# Minibinder review: cobalamin biosynthesis protein

The target is a cobalamin biosynthesis protein from uncultured Pelagimonas sp., possibly a single domain of it.

Target sequence: MERHPMKVVGVGYRSGAGMSALKDAVDTAGTGAEAIAVSDHKTDLAAVTDLATTLKIPLITVSQVDLEKQTTLTQSPRQQERFGVGSLAEAVALAAAGPNARLLGPRVISSCGMATAAFAEGHTP

Starting binder: QSRKELKKALKKILRNNPGEIWNLVKAEMAKQEAAGAGKKAKKVKKLAEAMDDYMAAPGEEEEKEEEELENYIADLVIEVFFLN

All structures here are computer models, and every effect on binding is predicted from them rather than measured.

## The loop after helix 3 and the contacts around target R14

Introducing E to K at position 60 and E to A at position 66 into the starting binder lowers its predicted affinity. Originally, loop residue E60 rests against target L88, and E66 in helix 4 forms a salt bridge with target R14. The variant has no reliable pose. Alanine cannot make that bridge, and lysine adds positive charge near a basic surface, so either swap could be responsible. The starting binder remains the working design.

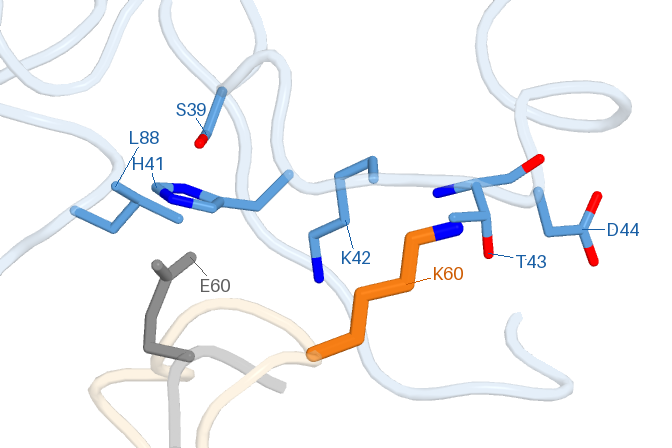
E to K at position 60, laid onto the earlier pose near target K42 and L88, with the old side chain gray, the new one orange and target residues blue. Each close-up shows one of several predicted models, with close polar atoms joined by dashes; a bond that most other predictions lack is treated as absent in the text.

The second trial builds L to E at position 14, G to L at position 59 and E to A at position 66 into the working design. The result is predicted to be the weaker binder and is dropped. Binder L14 has no lasting target contact, and G59 only grazes target K42. The model again fails to settle on a pose, and the shared loss of the bridge to target R14 is a plausible cause.

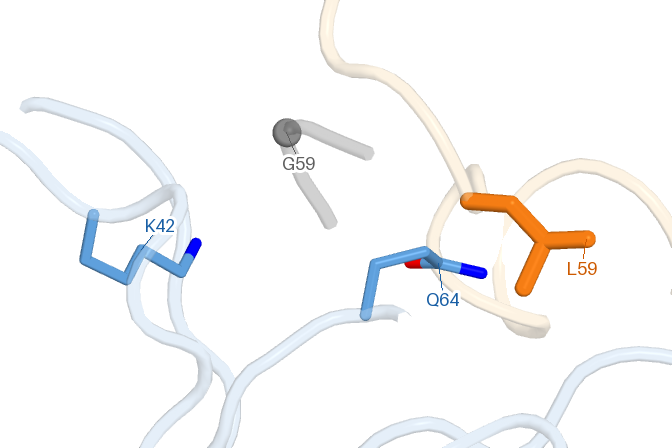
G to L at position 59, laid onto the earlier pose near target K42 and Q64.

Against the working design, P to V at position 18, Y to Q at position 54 and G to Q at position 59 are predicted to leave binding about unchanged. The pose shifts. Binder residue 18 moves from target G113 and M114 to R14, while Q54 still lies against R14 without the tyrosine's hydrogen bonds. Binder Q59 reaches target K42 and the T43 backbone, and W22 gains I109 and G113, but P58 leaves G12, Y13 and R14. Gains and losses appear to cancel, and the swaps are not kept.

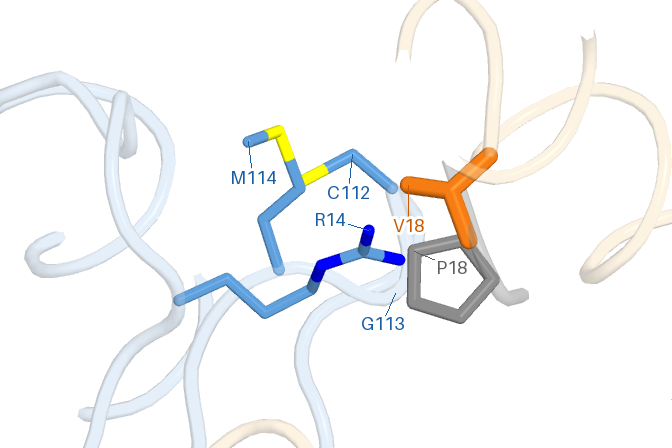
P to V at position 18, with target R14, C112, G113 and M114.

The variant with N to L at position 17, P to V at position 18 and G to Y at position 59 is a worse binder in prediction, and is set aside. It has no dependable pose, so binder N17's light touch on target C112 and M114 has no clear replacement. Valine at 18 was tolerated in the previous trial, which casts suspicion on the other swaps or the combination.

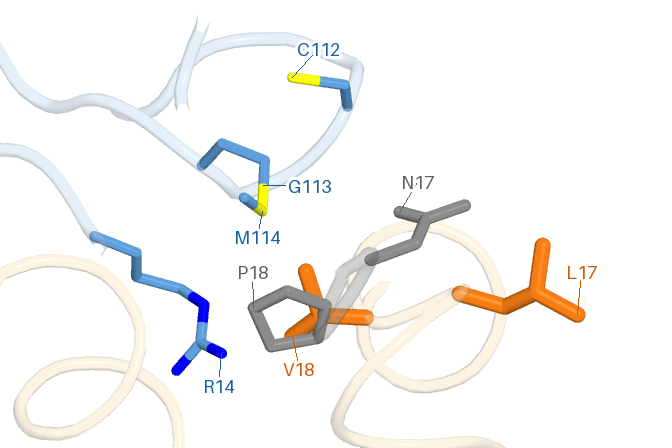
P to V at position 18 and N to L at position 17, with target R14, C112, G113 and M114.

With N to K at position 17, M to K at position 55 and A to G at position 57, computed affinity is lower, and the working design stands. No convincing pose emerges. Binder M55 normally packs against target I109, a nonpolar partner probably less suited to lysine. Glycine may also loosen the end of helix 3, although A57 makes no steady target contact.

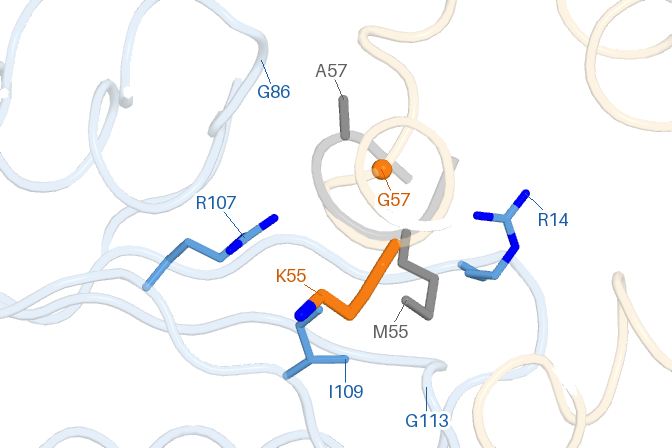
M to K at position 55 and A to G at position 57, laid onto the earlier pose near target R14, R107 and I109.

## The contacts around target F83, R107 and C112

If the binder takes A to D at position 56, P to I at position 58 and E to F at position 60, it is expected to bind more strongly. Where alanine only brushed the target, D56 hydrogen-bonds to S76 and forms a salt bridge with R107. Binder I58 keeps target Y13 and R14 and trades G12 and K42 for A115 and T116. Binder F60 extends beyond target L88 to Q79, F83 and V85, a largely nonpolar patch that should suit a ring better than a charge.

Binder D52 gives up its own bridge to R107, and Y54 loses a hydrogen bond to target R14. The credit cannot be divided among the swaps, and all three enter the working design.

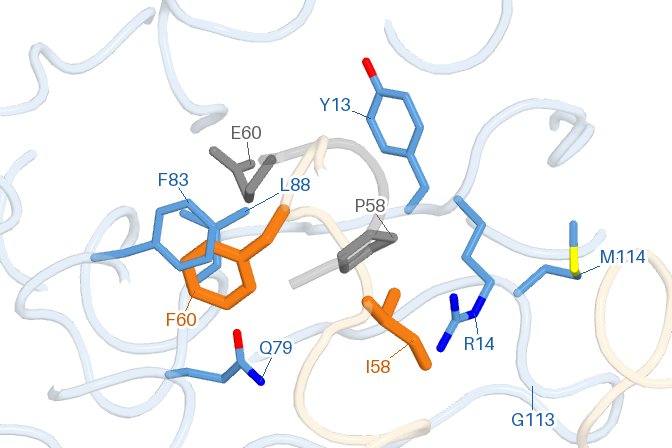
P to I at position 58 and E to F at position 60, with target Y13, R14, Q79, F83 and L88.

Introducing P to E at position 18, E to G at position 65 and E to R at position 66 sharply lowers predicted affinity, and the variant is discarded. It cannot be placed with confidence. Binder E65 had paired with target R82, and E66 with R14. Arginine at 66 would turn attraction into repulsion, while glutamate at 18 may fit poorly against target G113 and M114.

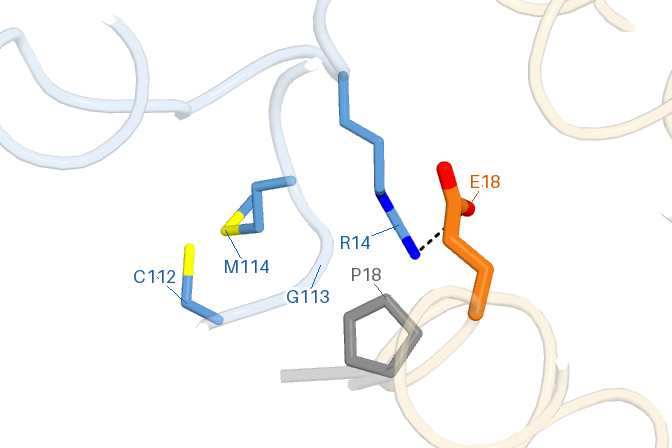
P to E at position 18, with target R14, C112, G113 and M114.

The next variant carries N to Q at position 17, G to L at position 59 and E to G at position 65. It is modelled as neither stronger nor weaker, so the working design stays. In a shifted pose, binder L59 packs against target Y13, I109, M114, A115 and T116, and D52 regains R107. In exchange, binder residues 17 and 65 lose target C112 and R82, and P18 leaves G113 and M114. Leucine at 59 and glycine at 65 can evidently be accommodated, which strengthens the suspicion about position 66 in the earlier trials.

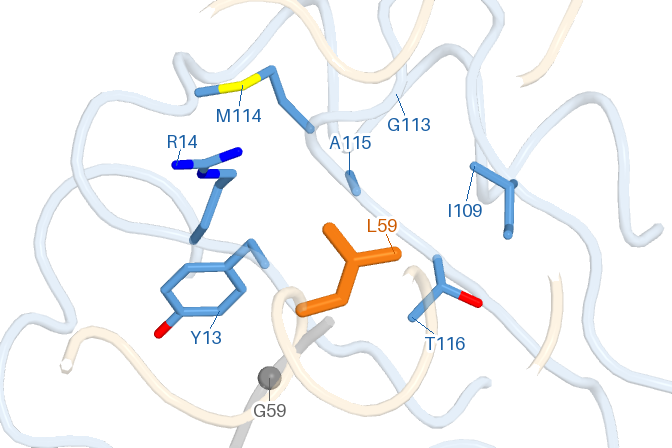
G to L at position 59, with target Y13, R14, I109, M114, A115 and T116.

Against the working design, E to N at position 62 and Y to F at position 72 are predicted to make a better binder, and both are carried forward. Loop residue 62 gives up a salt bridge with target R82 but stays against F83. Residue 72 in helix 4 has no steady target contact in either form. Elsewhere, binder D53 gains a bridge to target R78, E65 packs against R78, and P18 reaches R14. The benefit may come from this resettling of the neighbours.

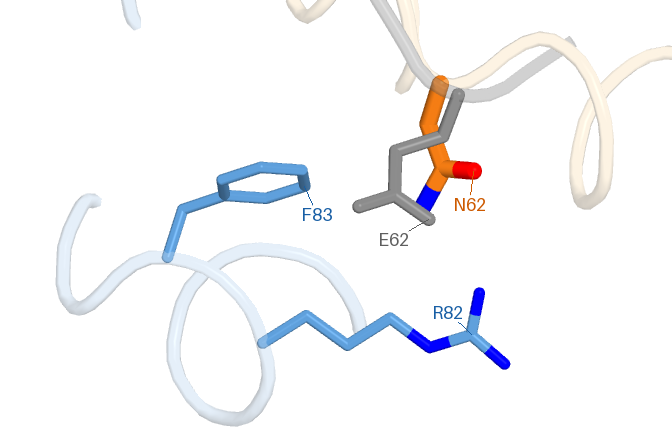
E to N at position 62, with target R82 and F83.

## The helix surfaces and the loop's packing

The variant with E to K at position 33, E to A at position 49 and E to Q at position 70 is computed to bind better, and becomes the working design. These residues lie in helices 2, 3 and 4, and none holds a target contact before or after. The binder becomes less negative, but the contacts do not explain the gain.

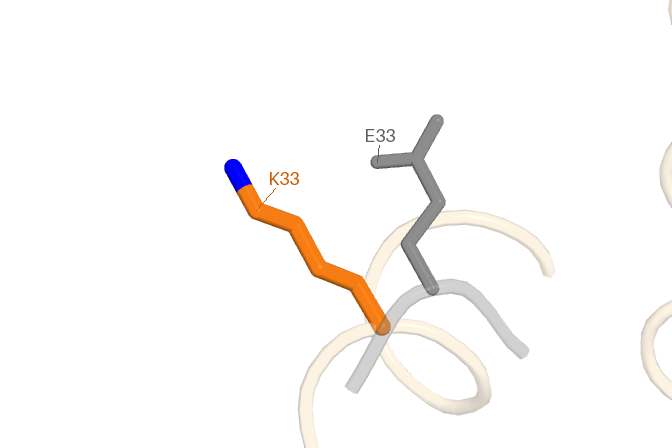
E to K at position 33, with no target residue near enough to draw.

With N to R at position 16 and I to M at position 58, predicted affinity is far lower, and neither swap is kept. Binder residue 16 only skims target M114 either way. M58, however, abandons isoleucine's seat on target Y13, R14, A115 and T116 and merely brushes L88. Binder P18 also loses R14, and E65 its hydrogen bond to target Q79. A compact side chain may hold this loop better than flexible methionine.

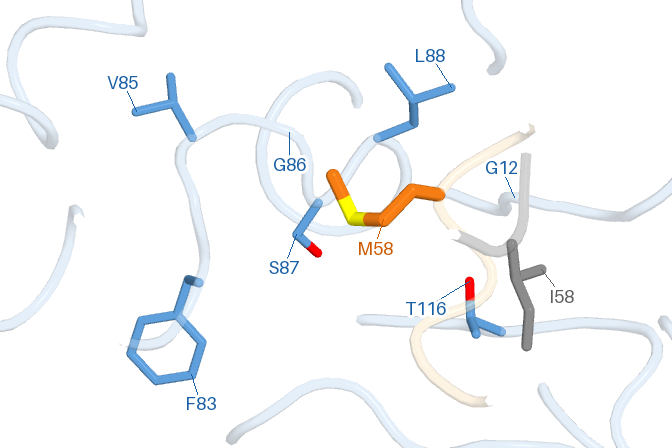
I to M at position 58, with target G12, F83, V85, L88 and T116.

If the working design takes D to S at position 53, M to K at position 55 and F to L at position 60, it is expected to bind much less strongly. Binder S53 cannot form the salt bridge with target R78, and K55 keeps I109 but loses G113. Binder L60 slides toward target R78 and R82, leaving V85 and L88, while E65 loses its bridge to R82. Any of these could contribute, and the variant is dropped.

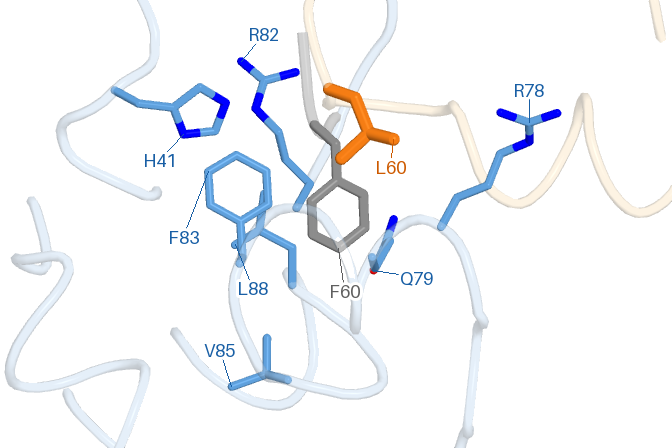
F to L at position 60, with target R78, Q79, R82, F83, V85 and L88.

Introducing D to A at position 56, I to P at position 58 and F to E at position 60 greatly lowers predicted affinity, so the working design is unchanged. These swaps restore the starting residues. Binder A56 loses target S76 and R107, P58 packs only on G12 and Y13, and E60 leaves the F83 patch. Binder W22 and E61 also lose target I109 and K42, respectively. The reversal supports the value of D56, I58 and F60 as a group.

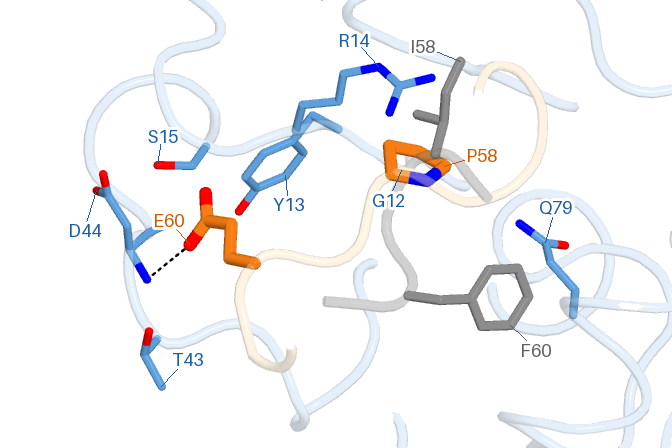
I to P at position 58 and F to E at position 60, with target G12, Y13, R14, S15 and T43.

## Helix 4 and the edges of the site

The following trial combines G to L at position 19, A to M at position 57 and E to W at position 65. This variant is modelled as a far weaker binder and is discarded. It has no trustworthy pose. Binder G19 makes a backbone hydrogen bond with target C112, a close approach that leucine might obstruct. Tryptophan cannot replace E65's bridges to target R78 and R82, and methionine adds bulk where A57 lightly touches Q79.

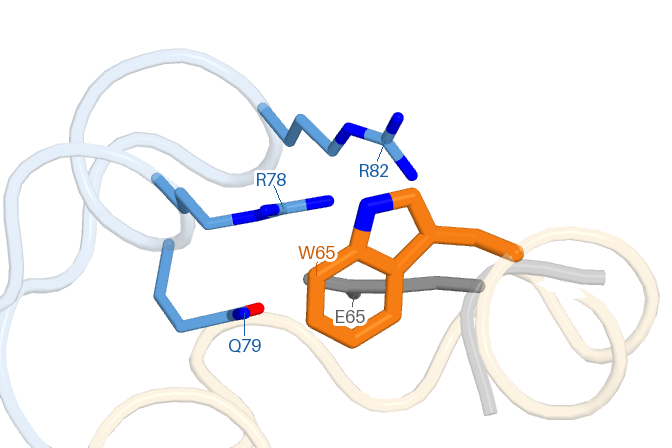
E to W at position 65, laid onto the earlier pose near target R78, Q79 and R82.

Against the working design, K to E at position 64 and N to D at position 71 are predicted to give a poorer binder, and are not adopted. Neither helix 4 position has a steady target contact, yet binder D56 and E65 lose their hydrogen bonds to target S76 and Q79. The added negative charge may act indirectly, though the mechanism is unclear.

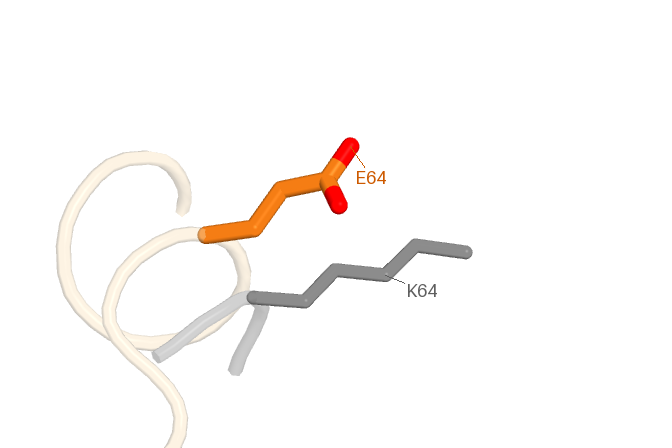
K to E at position 64, with no target residue near enough to draw.

The variant with N to L at position 16, F to M at position 60 and N to Q at position 62 is a worse binder by prediction, and is set aside. Binder residues 16 and 62 keep their respective contacts with target M114 and F83. Binder M60 retains target Q79, F83 and L88 but misses V85, and E65 loses its hydrogen bond to Q79. Methionine probably covers the patch less fully than phenylalanine.

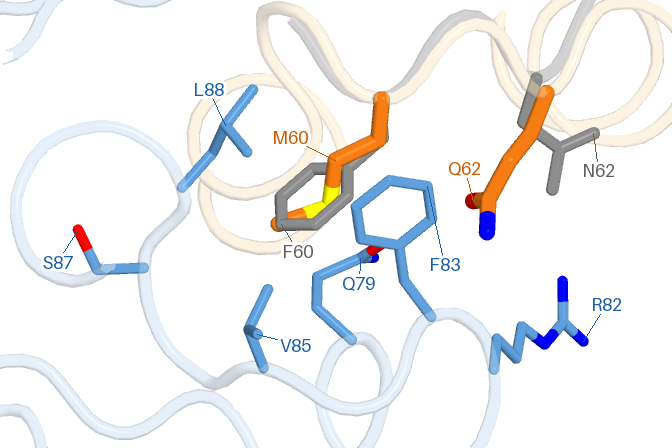
F to M at position 60 and N to Q at position 62, with target Q79, R82, F83, V85 and L88.

## The whole interface

The best design is the one from the tenth trial, carrying K33, A49, D56, I58, F60, N62, Q70 and F72. It is predicted to bind far better than the start, with a confidently modelled interface.

Final binder: QSRKELKKALKKILRNNPGEIWNLVKAEMAKQKAAGAGKKAKKVKKLAAAMDDYMDAIGFENEKEEEELQNFIADLVIEVFFLN

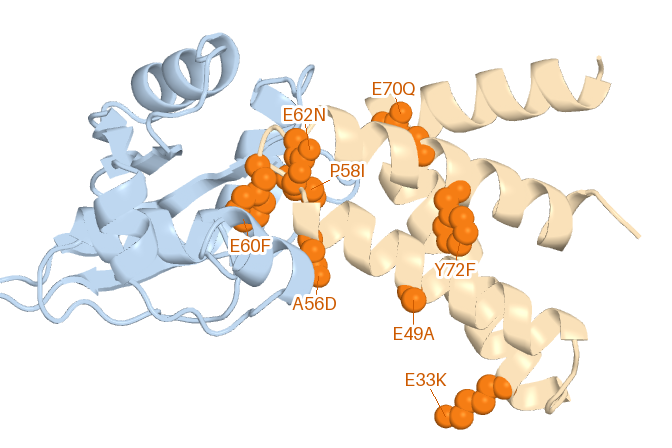
The final complex, with the target pale blue, the binder pale orange and side chains that differ from the start as orange spheres.

The predictions favor a nonpolar loop surrounded by well-placed acids, though every trial changes several residues, so individual roles are inferred. The loop does best with a compact, branched side chain at 58, against target Y13, R14, A115 and T116, and an aromatic ring at 60, against Q79, F83, V85 and L88. Around it, binder D53 pairs with target R78, D56 with R107, E61 with K42, E65 with R78 and R82, and E66 with R14. Binder P18 and G19 fit closely along target C112 to M114, W22 and M55 cover I109, and Y54 lies against R14.

The predictions argue against replacing E66, putting lysine at 55, methionine at 58 or bulk at 19, and using a charged or non-aromatic side chain at 60. They also disfavor adding acids indiscriminately: negative charge appears useful where it meets a target arginine or lysine, while the best design carries less of it away from the interface.